User: The target is an RNA 2',3'-cyclic phosphodiesterase from Pseudonocardiaceae.

Target sequence: MRLFSAVVPPAEAVRSLQAALAVAPRGAGLRWVPSGQWHITLGFYGEDDLVARVAWLRRRLAGLPAPALRLTGAGTFPGVLWVGVDGQLTALAAAAGATVDDPTGPASAAGTTDGTTGGAAGAATEDLPFHPHLTLARGRVRSERRRWVDLLAGYAGPRWTATEVVLLSSELGPGGPHYTPVERFALAAGAAG

Starting minibinder: QSLSPAERRALIARKRAEFRAQMRVALKAIMAEYGGDPDNDRLINYMVNFLSFEMFGDGELPEDEDFEVDEDDEEDLRDMYLRFLGR

All structures and binding outcomes here are computed, with no experiment behind them.

Binder L43, in helix 2, rests against target P129. What does L43Q do?

Advisor: Predicted binding is about the same, so the starting design remains the baseline. Glutamine only grazes target L128, which suggests that the leucine's contact is dispensable.

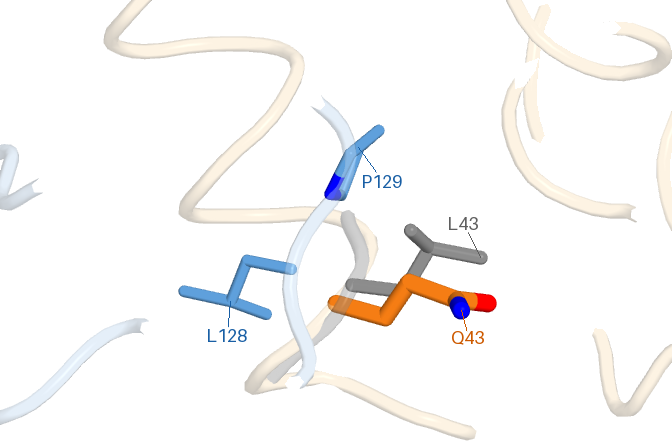
L43Q beside target L128 and P129, with the old side chain gray, the new one orange and target residues blue. Each close-up shows one of several predicted models, with close polar atoms joined by dashes; the text follows the consensus of the predictions, so the two can differ.

User: What about D70T, at a binder loop position that just brushes target R140?

Advisor: It is predicted to boost binding and becomes the baseline. Threonine hardly touches R140 either, so the gain may be indirect. Elsewhere, binder D58 gains a salt bridge to target R2, while binder M55 and R83 pick up target P78 and W82, respectively.

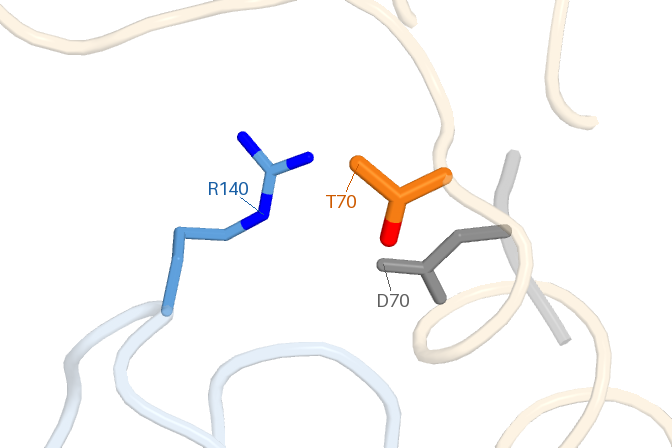
D70T near target R140.

User: Binder loop residue D58 now pairs with target R2 and hydrogen-bonds to target S170. How does D58L fare?

Advisor: It scores far below the baseline. The binder adopts a different pose, with the leucine only skimming target P129. A hydrophobic side chain probably suits the original polar site poorly.

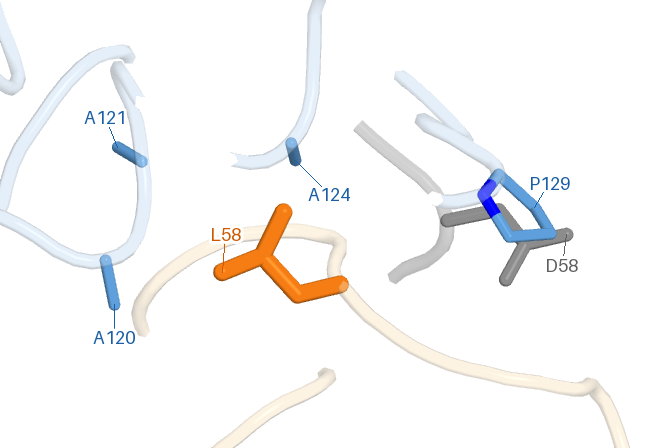
D58L with target A120, A121, A124 and P129, the old binder overlaid on the variant's pose.

User: In helix 3, binder R83 lies against target W82 and H131. And R83M?

Advisor: Predicted binding holds level, and the swap is not kept. Methionine retains both contacts, adds target F77 and hydrogen-bonds to H131 through its backbone. A long side chain seems to serve here even without a charge.

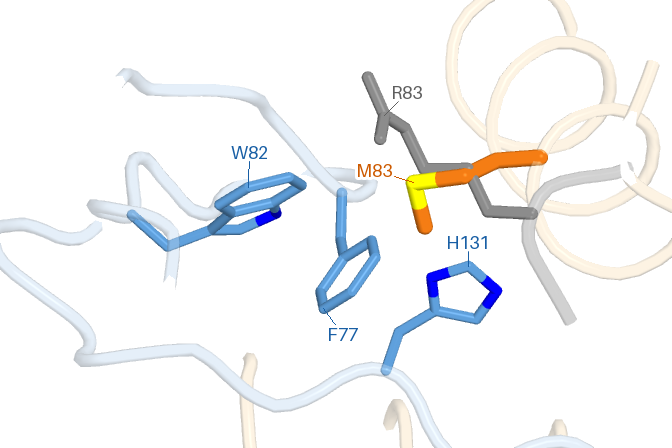
R83M with target F77, W82 and H131.

User: Binder L51, in helix 2, sits against target F77 and P78. What happens with L51Y?

Advisor: This variant is predicted to bind far worse. Tyrosine keeps F77 but loses P78, as does binder M23. The ring is probably too bulky for this snug hydrophobic spot.

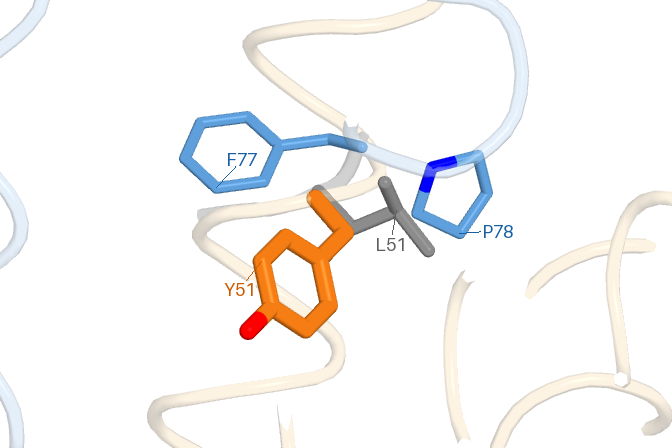
L51Y with target F77 and P78.

User: How about L77Y, where the binder's helix 3 leucine lightly touches target P78?

Advisor: It is predicted to diminish binding. Tyrosine makes fuller contact with P78, but binder M23 loses that proline, and binder P62 and E65 lose target R31. The ring may gain its contact by displacing others.

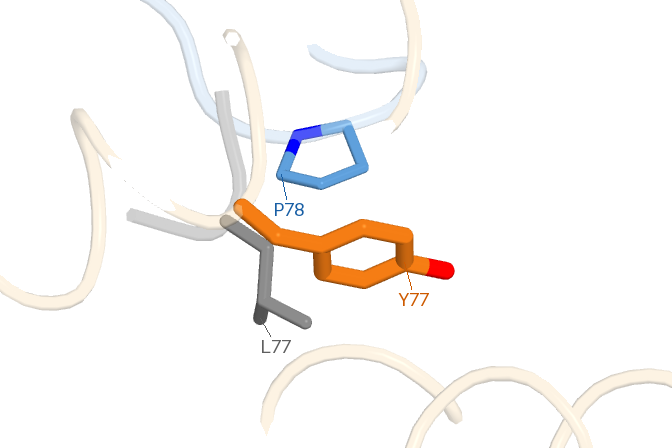
L77Y beside target P78.

User: Binder F53, in helix 2, leans on target F44. What comes of F53N?

Advisor: The prediction barely moves, so the baseline stands. Asparagine still touches F44, suggesting that an aromatic ring is optional. Binder D58 loses its bonds to target R2 and S170, while the backbone of binder G57 gains a hydrogen bond to R2.

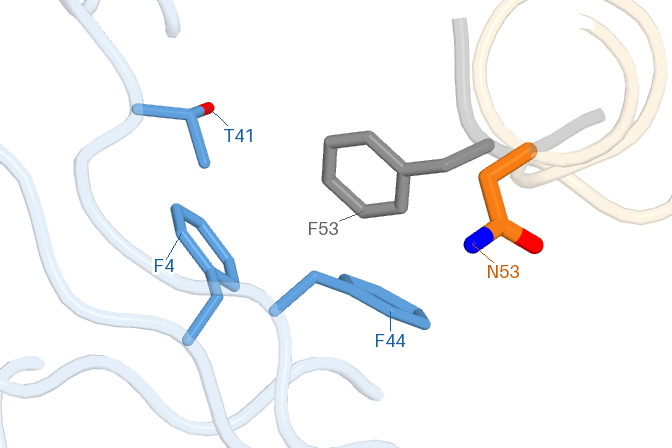
F53N with target F4, T41 and F44.

User: Binder M55, also in helix 2, contacts target P78. What does M55E do?

Advisor: It scores below the baseline. Glutamate leaves P78 and only grazes target R140, and binder E54 loses its packing against target H133. A charged group is probably a poor replacement for methionine's nonpolar contact.

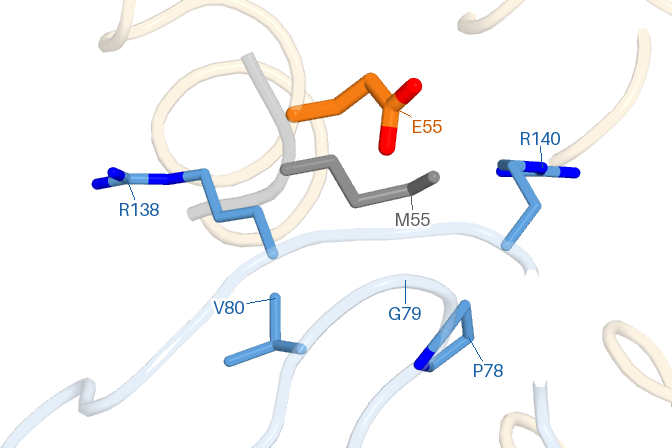
M55E with target P78, G79, V80, R138 and R140.

User: In the same helix, binder F50 nestles against target F77 and H133. And F50Y?

Advisor: The variant is predicted to bind worse. Tyrosine keeps both contacts and adds hydrogen bonds to H133 and the backbone of target H131, but binder R42 and D58 lose hydrogen bonds elsewhere. Accommodating the hydroxyl may cost more than its bonds return.

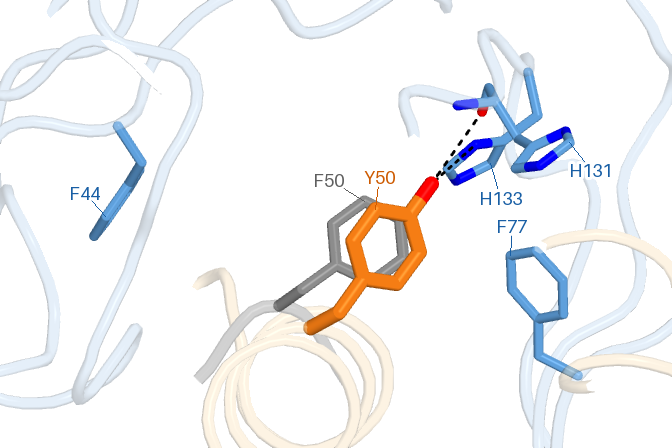
F50Y with target F44, F77, H131 and H133.

User: Binder loop residue E60 touches target L172. How does E60R fare?

Advisor: It scores level with the baseline and is set aside. Arginine lies against target R31, bringing like charges together. Binder D58 trades its salt bridge with target R2 for one with R31, so the loop may adjust enough to compensate.

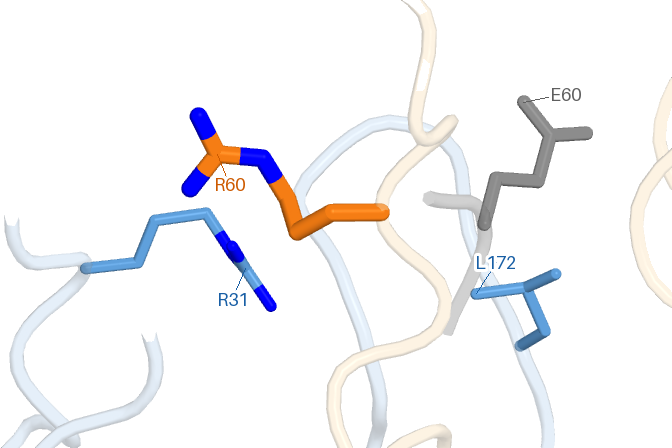
E60R with target R31 and L172.

User: In helix 1, binder M23 contacts target P78. What about M23W?

Advisor: It is predicted to bind better and joins D70T in the baseline. Tryptophan keeps the P78 contact, and binder M80 now reaches that proline too. A broad ring plausibly improves packing around it, outweighing some lost loop contacts with target R31 and R140.

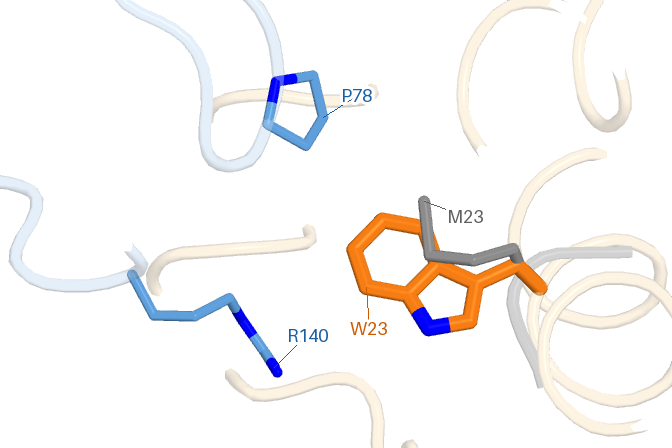
M23W with target P78 and R140.

User: Binder R42, in helix 2, forms a salt bridge with target D127 and rests on target L128. What happens with R42M?

Advisor: The swap is predicted to diminish binding. Methionine makes no lasting contact with the target, so the charge pair is probably what holds this side chain at the interface.

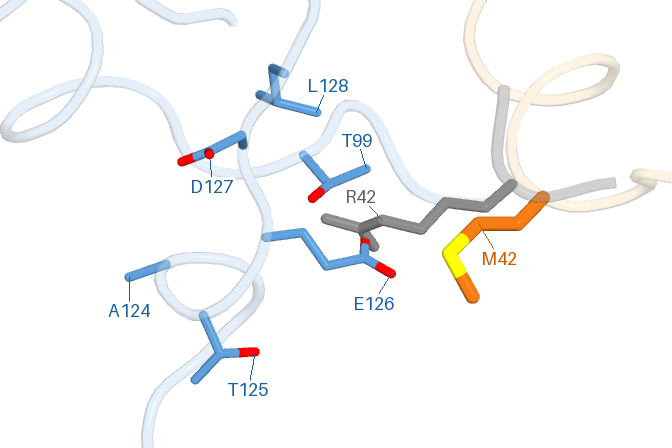
R42M with target T99 and A124 through L128.

User: Binder E54, in helix 2, hydrogen-bonds to target H133 and T135 and, through its backbone, to target R138. And E54Q?

Advisor: It scores below the baseline. Glutamine preserves all those bonds, though packing against H133 is lost. A charged carboxylate may make stronger bonds than a neutral amide in this basic neighborhood.

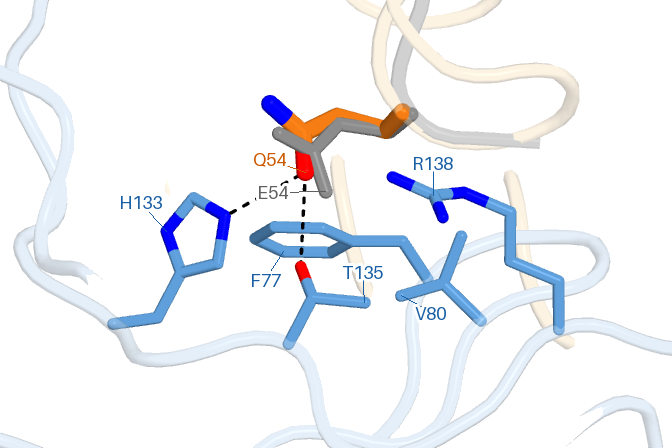
E54Q with target F77, V80, H133, T135 and R138.

User: In the current baseline, binder M55 touches target P78, G79 and R140. What does M55L do?

Advisor: This variant is predicted to bind worse. Leucine keeps only G79. Being hydrophobic is apparently not enough, and the shorter, branched chain may lack the reach.

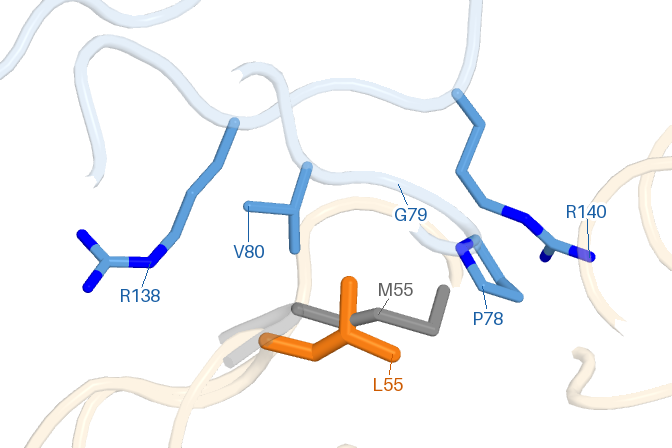
M55L with target P78, G79, V80, R138 and R140.

User: Binder D58 bonds to target R2 and S170 and also touches target F44. How about D58E?

Advisor: It is predicted to diminish binding. Glutamate lies against target F4, S170 and Y179, without the salt bridge or hydrogen bond. Together with D58L, this suggests that both aspartate's charge and its short length matter.

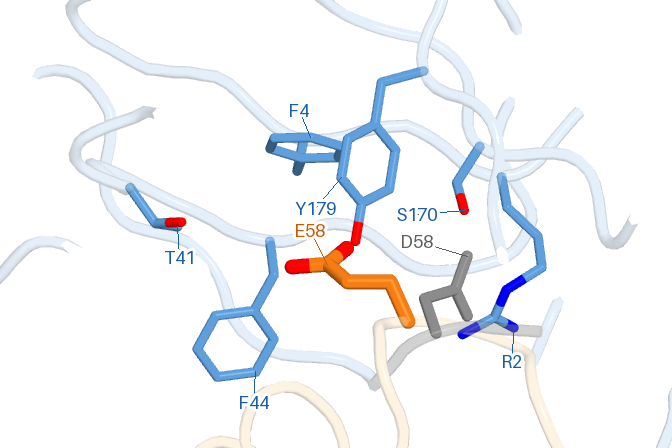
D58E with target R2, F4, T41, F44, S170 and Y179.

User: What about M55I, at the binder methionine spanning target P78, G79 and R140?

Advisor: It scores below the baseline, with isoleucine retaining only P78. Like glutamate and leucine, it seems unable to match methionine's long, flexible, nonpolar chain.

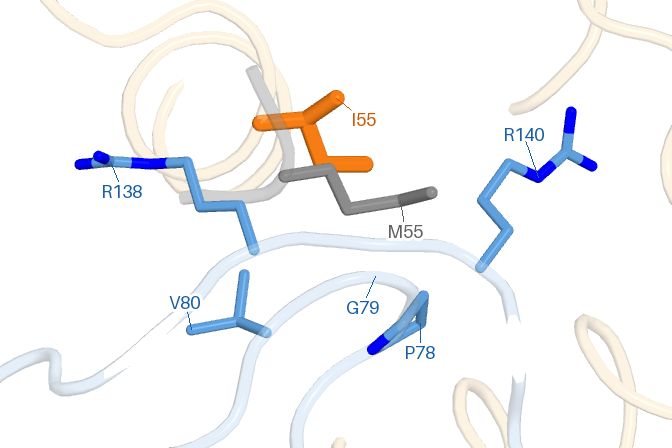
M55I with target P78, G79, V80, R138 and R140.

User: Binder R83 still lies against target W82 and H131. What comes of R83N?

Advisor: The variant is predicted to bind worse. Asparagine keeps H131 but loses W82, and binder R42 loses its salt bridge to target D127. Since methionine is tolerated here, length probably matters more than charge.

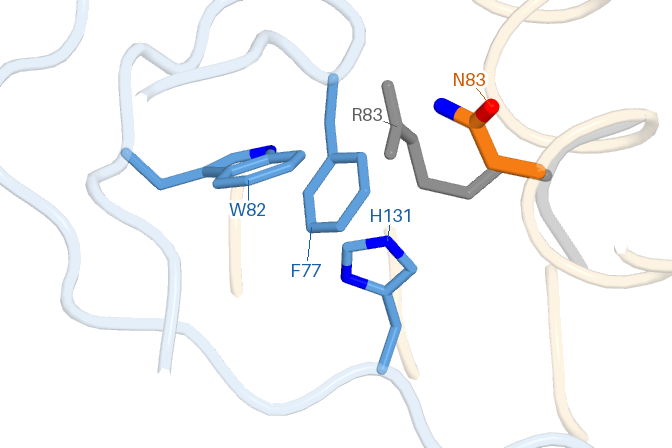
R83N with target F77, W82 and H131.

User: Binder D72, in helix 3, sits against target R142. How does D72Y fare?

Advisor: It is predicted to bind far worse. Tyrosine still touches R142, so the contacts do not explain the drop. Losing a negative charge near target R140, R142 and R145 may contribute.

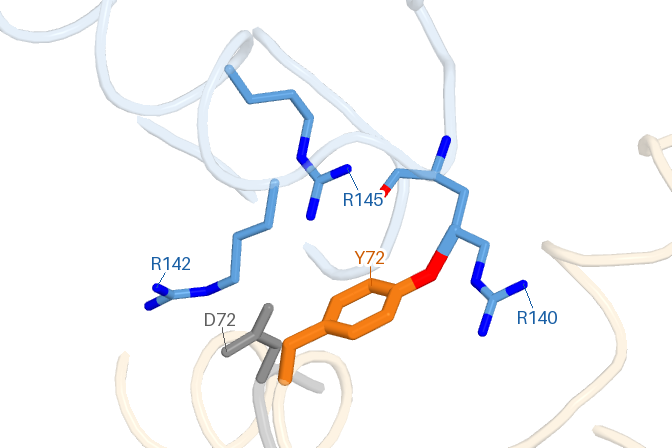
D72Y with target R140, R142 and R145.

User: Which design comes out best, and what does this target want?

Advisor: The best carries D70T and M23W. It is predicted to bind far better than the start, with a confidently modelled interface.

Its sequence: QSLSPAERRALIARKRAEFRAQWRVALKAIMAEYGGDPDNDRLINYMVNFLSFEMFGDGELPEDEDFEVTEDDEEDLRDMYLRFLGR

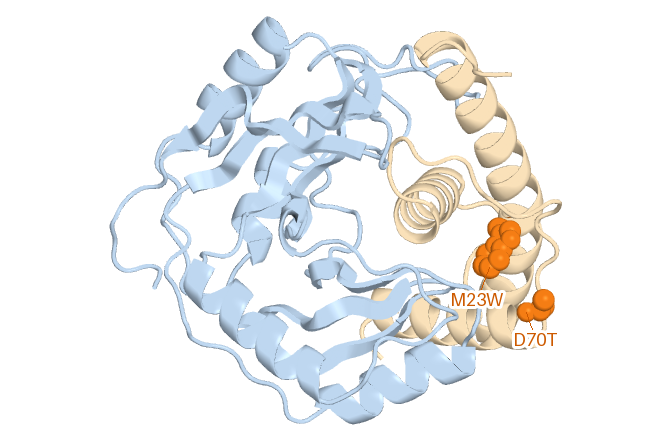
The final complex, with the target pale blue, the binder pale orange and the side chains that differ from the start as orange spheres.

The predictions favor close nonpolar packing around target F77 and P78, from binder F50, L51, M55 and L77, with tryptophan at 23. Binder position 83 needs a long side chain, arginine or methionine, to reach target W82.

Around that core, they favor specific charged residues: binder R42 against target D127, binder E54 at target H133 and T135, and binder D58 by target R2 and S170. Binder D72 is best kept acidic, like its helix 3 neighbors facing target R140, R142 and R145. Threonine is preferred to aspartate at binder 70, while 43, 53 and 60 each tolerate the swap tried.

The changes to avoid in the binder are tyrosine at 50, 51, 72 or 77, branched or charged replacements for M55, a short side chain at 83, and removing the charge at 42, 54 or 58. Even conservative swaps such as E54Q and D58E are predicted to diminish binding.